How can a small helical protein grip a surface where greasy side chains lie among charges of both signs? It must cover the hydrophobic ones without stranding a charge away from water or a partner. That is the problem posed by this site on U3 small nucleolar RNA-associated protein 6 homolog isoform X1 from Nilaparvata lugens.

The target: MRMHLVWDEVGEATAILDEANLALQGDAALPLWQHMLLYWLANDPTKHKVKVNEFLKKASNMENQPAICNHFRVIWLGWIVLKKGISAARDFYLKMAKRSPPCLQLHHKMIEYEKMQEDCNEACLRIYYVLACIHFGTDNKEIWLDYFRFEKEYGKPGQMGDLYNDACSYLNKSLVEQFKEEYNQLNK

The starting minibinder, 66 residues long: RRRRRDDDDDDDETAAERRRRLRRKLLRVARKGAEVFKGIRSGPGSRRQAARLRRRIDDYEDDDDD

A model of the two together, with the target as the first chain:
């Protein structure tokens, strides 16, 4: 019963997380960070709203630990969708997509949240695919193929050939032939 | 005439220069998307959203200063 003294546990959890970051590196600390966030959300999320926001900000600013940083930037995006709605999420995404380190899942989740809207915005989706390709288009042929699938579905004016040429020019040479093969299969 | 001397040199510019040019091209696509946004929905909320998206894309174009 006394285990519901959440305020004391929040202070202790923050200190434990700081010490874990000194002792553990990268992915090893992530389960602890996730556990503490889930604990706060389960134990009275309305009273912990300020603490949750402070935690998400702290975790999202740990740029020297990309696994922690990027995981919680993605969670923060979802939190903003839930609490403030898609318009606030669009602005937040654009701020975070610019920041180091690059986060592929941030783009995937923003696309997912936009597609879940009743008034899903094609222009916004195109922005998200463009930014994903800017950051990941050198080494990730799948993001180019996803962008192509999007333009095929939405009937982008202009040629699909322009997108194909951009992808072939942006990708590392080692990936271009695999991209061409998969592109041609989709374009059949 | 130089363009014909090395056909595998479609990369007359370096890979980095090519990606910078393509980055600018892609950001123009994104900016056009932000301009069209208000045309799909109307109202003060849509205009503020479109203005915020445009400002964020403009900030993105300036990140080379970092």
């Amino acid at each position: 019963m006394r285990m519901h003294l959440v305020w004391d546990e929040v202070g202790e959890a923050t200190a434990i997380l700081d010490e874990a970051n000194l002792a553990l590196q990268g992915d090893a600390a992530l389960p602890l960070w996730q556990h503490m966030l889930l604990y706060w959300l389960a134990n009275d999320p309305t009273k912990h709203k300020v603490k949750v926001n402070e935690f998400l900000k702290k975790a999202s600013n740990m740029e020297n630990q990309p696994a922690i940083c990027n995981h919680f930037r993605v969670i923060w995006l979802g939190w903003i969708v839930l609490k403030k709605g898609i318009s606030a999420a669009r602005d937040f995404y654009l701020k975070m997509a610019k920041r180091s380190p690059p986060c592929l899942q941030l783009h995937h989740k923003m696309i997912e949240y936009e597609k879940m809207q009743e008034d899903c915005n094609e222009a916004c989706l195109r922005i998200y695919y463009v930014l994903a390709c800017i950051h990941f288009g050198t080494d990730n042929k799948e993001i180019w193929l996803d962008y192509f699938r999007f333009e095929k579905e939405y009937g982008k004016p202009g040629q699909m050939g322009d997108l194909y040429n951009d992808a072939c020019s942006y990708l590392n040479k080692s990936l271009v032939e695999q991209f061409k093969e998969e592109y041609n299969q989709l374009n059949k | 005439r130089r363009r014909r001397r090395d056909d595998d040199d479609d990369d007359d510019e370096t890979a980095a220069e090519r990606r910078r040019r393509l980055r600018r091209k892609l950001l123009r696509v994104a900016r056009k998307g932000a301009e069209v946004f208000k045309g799909i929905r109307s109202g003060p909320g849509s205009r503020r959203q479109a203005a915020r998206l445009r400002r964020r894309i403009d900030d993105y174009e300036d990140d080379d200063d970092d």

All structures and outcomes here come from computation, with nothing measured at the bench. Each mutant edits the incumbent, the best binder so far, and is compared with it.

Problem: What happens on changing arginine 41 to phenylalanine, in the binder's loop, and aspartate 63 to valine, in its second helix?

Solution: The mutant underperforms in silico. Arg41 formed a salt bridge with the target's Asp119, and Asp63 lay against the target's Lys98. Losing complementary charges may be costly, but the mutant cannot be placed reliably, so its contacts are unknown.

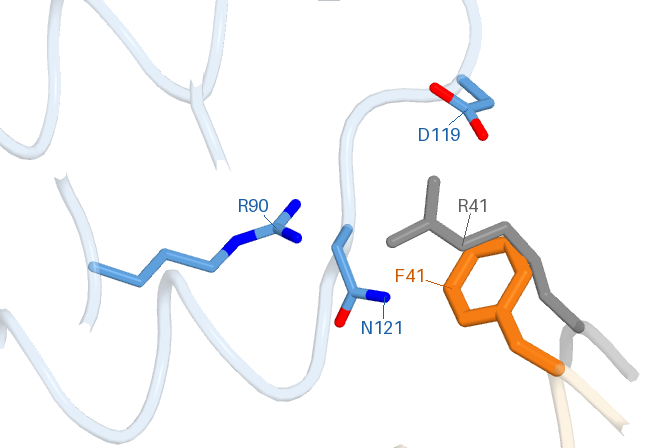
Arginine 41 to phenylalanine near Arg90, Asp119 and Asn121, with the old side chain gray, the new one orange and target residues blue. Only one of the repeated predictions is pictured each time, with dashes for its possible hydrogen bonds; some don't hold up in repeat predictions, and the text doesn't count them.

Problem: What about arginine 18 to leucine, in the first helix, with arginine 56 to glutamate, in the second?

Solution: Binding is predicted to weaken, and the pose is uncertain. Arg18 hydrogen-bonded to the backbone of the target's Ser169, which leucine's side chain cannot do. Arg56 paired with the target's Asp91, which glutamate might repel despite Lys95 nearby. Either edit could be responsible.

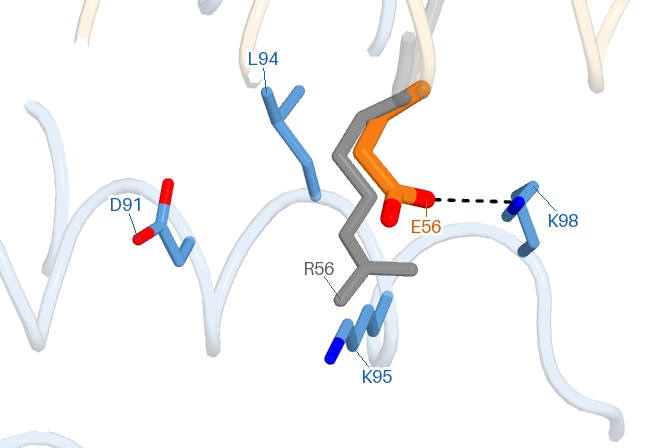
Arginine 56 to glutamate, with the target's Asp91, Leu94, Lys95 and Lys98.

Problem: How does the first helix take leucine 22 to phenylalanine and alanine 34 to leucine?

Solution: This pair underperforms in silico. Leu22 rested on the target's Asp166, Ser169 and Tyr170, while Ala34 just grazed its Ile127. Extra bulk may crowd the interface, though there is no dependable structure to check.

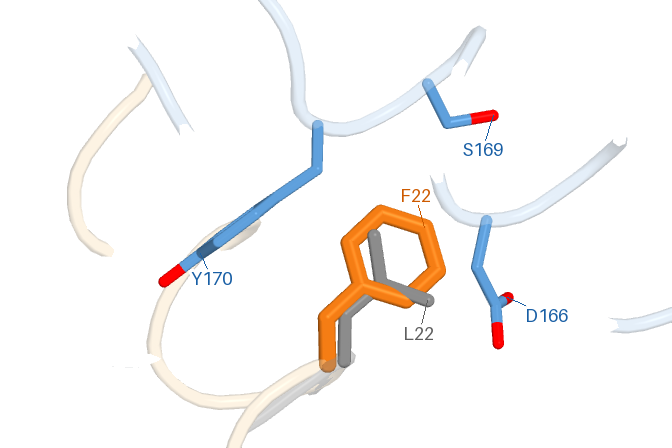
Leucine 22 to phenylalanine, with the target's Asp166, Ser169 and Tyr170.

Problem: Suppose we change leucine 22 to alanine and, in the second helix, aspartate 59 to glutamate?

Solution: The mutant is predicted to strengthen binding and becomes the incumbent. Ala22 touches only the target's Asp166, and Glu59 keeps the backbone hydrogen bond to its Lys98. Some hydrogen bonds elsewhere disappear, but the binder's Leu26 now reaches the target's Trp144. A smaller residue 22 may let the helix settle, although the edits cannot be separated.

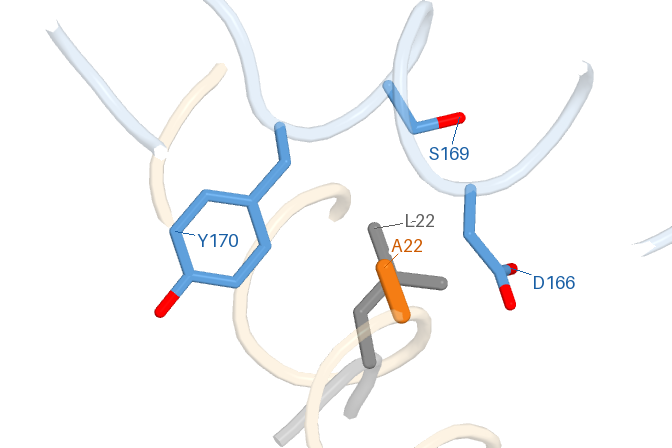
Leucine 22 to alanine, with the target's Asp166, Ser169 and Tyr170.

Problem: What follows from tyrosine 60 to phenylalanine, in the second helix?

Solution: Predicted binding weakens sharply. The ring still packs against the target's Lys98, Leu131 and His135, but the hydrogen bonds to His135 and the Lys98 backbone vanish. Since only a hydroxyl is removed, that group probably anchors the ring.

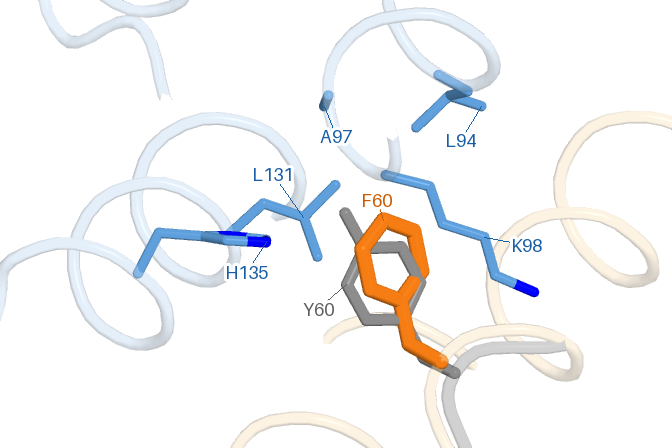
Tyrosine 60 to phenylalanine, with the target's Ala97, Lys98, Leu131 and His135.

Problem: And glutamine 49 to asparagine with aspartate 63 to glycine, both in the second helix?

Solution: The mutant underperforms badly in silico, with no trustworthy pose. Gln49 hydrogen-bonded to the target's Ser87, and Asp63 formed a salt bridge with its Lys98. Asparagine may fall short, while glycine removes the charge and can loosen a helix.

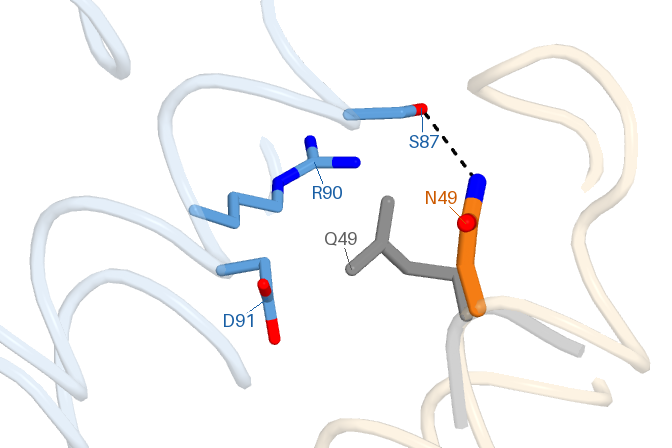
Glutamine 49 to asparagine, with the target's Ser87, Arg90 and Asp91.

Problem: What does lysine 25 to arginine do in the first helix?

Solution: It outperforms in silico and is carried forward. In the incumbent, Lys25 paired with the target's Asp166 alone, whereas Arg25 also bridges to Asp162. The broad guanidinium group seems well suited to this acidic patch.

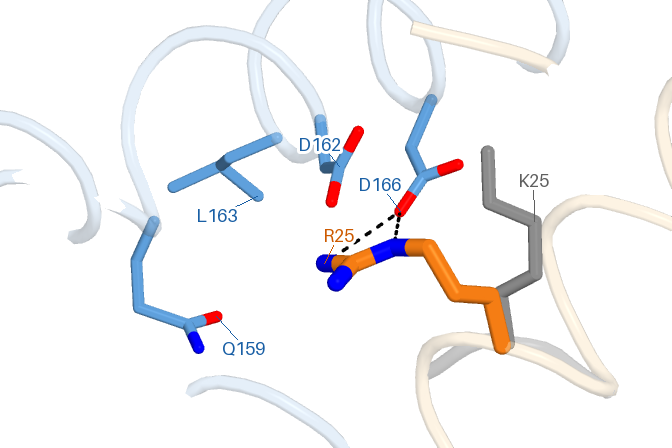
Lysine 25 to arginine, with the target's Asp162, Leu163 and Asp166.

Problem: Farther along that helix, what comes of glycine 33 to serine with alanine 34 to isoleucine?

Solution: Binding is predicted to strengthen, and both edits join the incumbent. Gly33 hardly met the target. Ser33 hydrogen-bonds to the backbone of the target's Ala123 and packs against Ala123, Arg126 and Ile127. Ile34, like the alanine, merely brushes Ile127. The contacts point to serine filling a gap, but neither edit is tested alone.

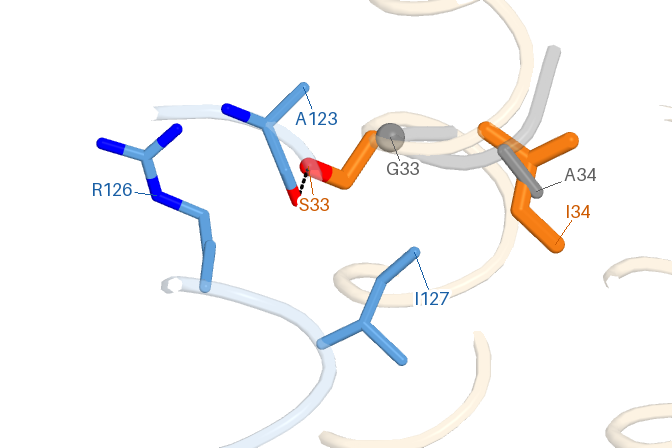
Glycine 33 to serine and alanine 34 to isoleucine, with the target's Ala123, Arg126 and Ile127.

Problem: One turn back, how does alanine 30 to valine fare?

Solution: It underperforms in silico. Val30 presses on the target's Ile127 and Val130, which alanine only skimmed, but the binder's Ser33 loses its hydrogen bond and its Val29 leaves Val130. The added bulk may prop the helix away.

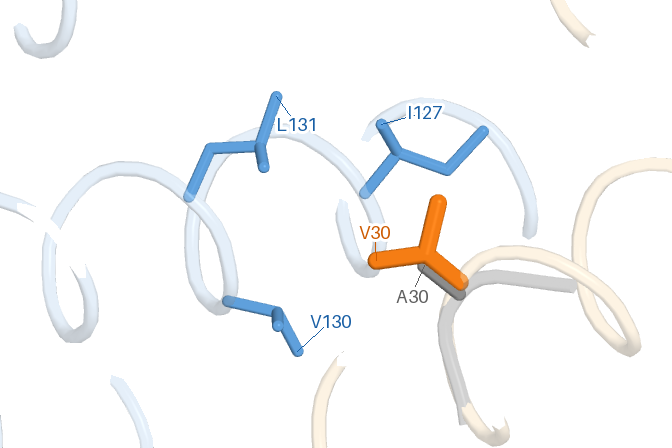
Alanine 30 to valine, with the target's Ile127, Val130 and Leu131.

Problem: What is the effect of glutamate 59 to leucine?

Solution: Predicted binding is essentially unchanged, so the incumbent stays. A backbone hydrogen bond to the target's Lys98 gives way to packing against it. The negative charge here appears dispensable.

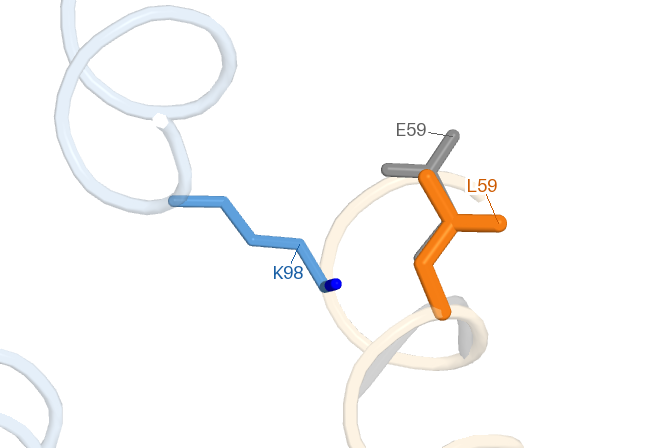
Glutamate 59 to leucine, with the target's Lys98.

Problem: What if the first helix takes arginine 18 to alanine and phenylalanine 37 to tyrosine?

Solution: The mutant ties in silico and is set aside. Ala18 nearly loses contact with the target's Ser169, while Tyr37 lies on the target's Asn121 and Cys124 as phenylalanine did. The hydroxyl finds no partner, and Arg18 seems inessential.

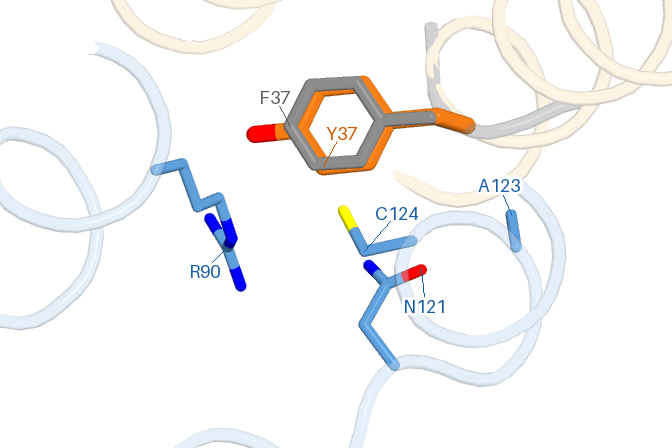
Phenylalanine 37 to tyrosine, with the target's Arg90, Asn121 and Cys124.

Problem: How about glutamine 49 to leucine?

Solution: Predicted binding holds level, leaving the incumbent in place. Hydrogen bonds to the target's Ser87 and Arg90 are exchanged for packing on its Arg90 and Cys124. Nonpolar contact apparently compensates.

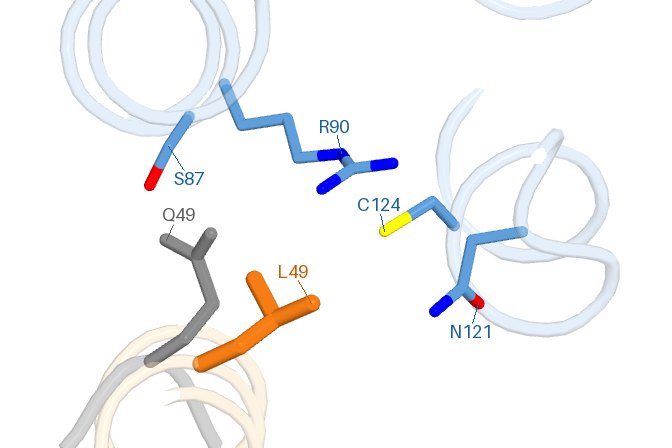
Glutamine 49 to leucine, with the target's Ser87, Arg90 and Cys124.

Problem: What results from serine 33 to valine with leucine 53 to isoleucine, one in each helix?

Solution: These edits are predicted to weaken binding. Val33 keeps serine's packing but loses the hydrogen bond to the target's Ala123, while Ile53 still meets the target's Leu94. The missing hydroxyl is a plausible cause, as is the poorer fit of beta-branched residues in helices.

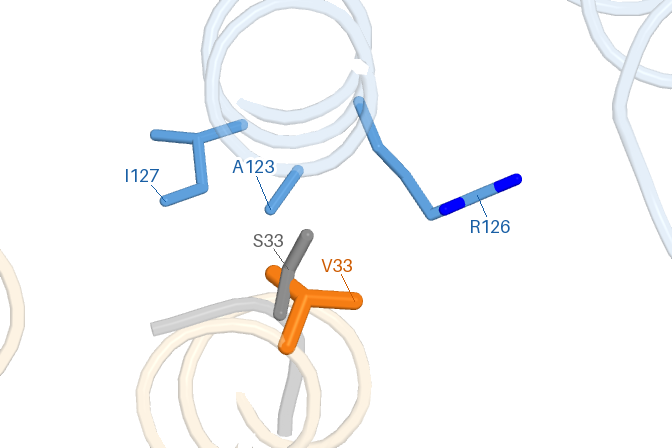
Serine 33 to valine, with the target's Ala123, Arg126 and Ile127.

Problem: What if glutamine 49 to leucine comes with arginine 56 to phenylalanine?

Solution: In silico it is a draw, and the incumbent remains. Leu49 packs as before. Phe56 gives up the salt bridge to the target's Asp91 and lies on its Leu94, Lys98 and Leu131. Since Leu49 alone is neutral, the ring's packing seems to offset the lost charge pair.

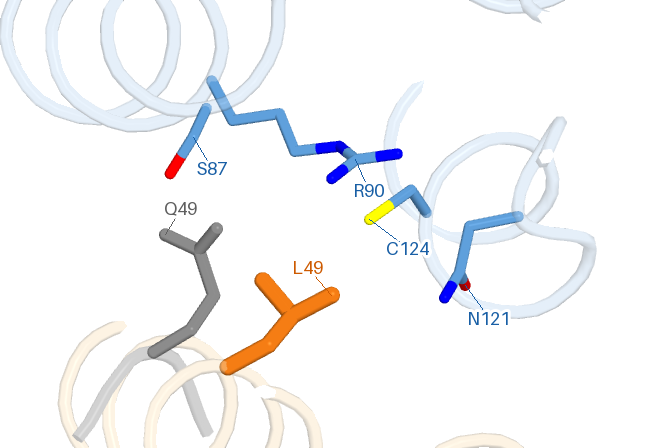
Glutamine 49 to leucine, with the target's Arg90, Asn121 and Cys124.

Problem: Back in the first helix, what of leucine 27 to isoleucine with alanine 30 to methionine?

Solution: The combination underperforms in silico. Ile27 largely loses leucine's contact with the target's Ile134. Met30 reaches the target's Ile127, Val130 and Leu131, but the binder's Ile57 comes off Leu131. As with valine, bulk at position 30 may displace neighbors, though Ile27 could share the blame.

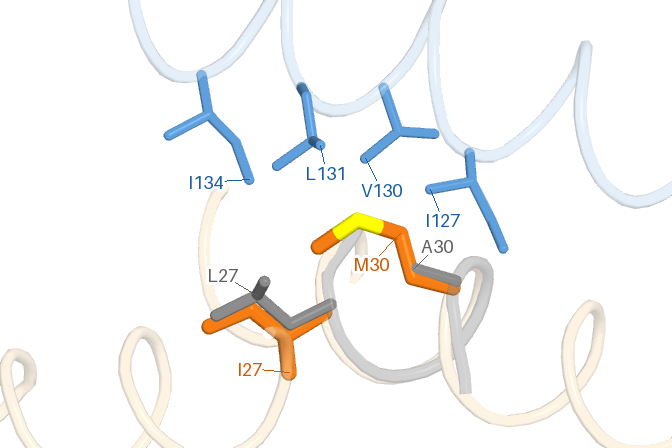
Alanine 30 to methionine and leucine 27 to isoleucine, with the target's Ile127, Val130, Leu131 and Ile134.

Problem: And leucine 27 to phenylalanine?

Solution: Weaker binding is predicted. Phe27 still meets the target's Ile134, and the binder's Tyr60 gains hydrogen bonds. However, its Arg23 leaves Ile134, its Leu26 leaves the target's Trp144, and its Ser33 loses the bond to Ala123. Leucine's shape probably seats the helix better.

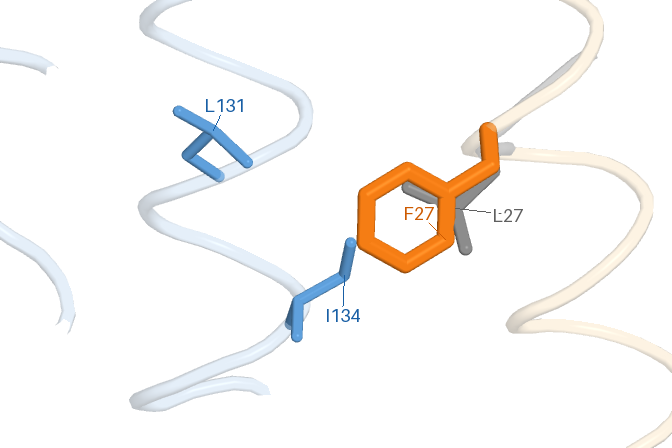
Leucine 27 to phenylalanine, with the target's Leu131 and Ile134.

The best design therefore carries leucine 22 to alanine, lysine 25 to arginine, glycine 33 to serine, alanine 34 to isoleucine and aspartate 59 to glutamate. It far outperforms the start in silico, with a confidently modelled interface.

Its sequence: RRRRRDDDDDDDETAAERRRRARRRLLRVARKSIEVFKGIRSGPGSRRQAARLRRRIDEYEDDDDD

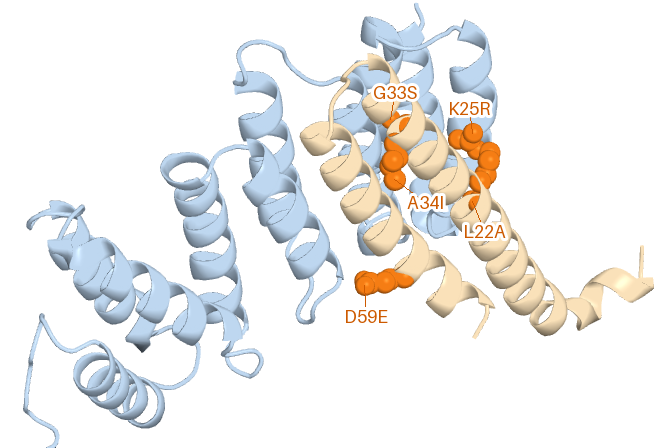
The final complex, with the target pale blue, the binder pale orange and side chains that differ from the start as orange spheres.

So what does this target want? The predictions favor a hydrophobic center, with the binder's Leu26 and Leu27 on the target's Ile134 and a small alanine at position 30. Around it they favor tyrosine at 60 to bond with the target's His135, and arginine at 25 facing the target's Asp162 and Asp166. Paired edits suggest, less firmly, a small residue at 22, serine at 33, and keeping the charges of the binder's Arg41 and Asp63.

Binder positions 18, 37, 49, 56 and 59 tolerate some alternatives without predicted gain. The predictions argue against enlarging residue 30, replacing Leu27 with phenylalanine and, most clearly, removing the hydroxyl of Tyr60.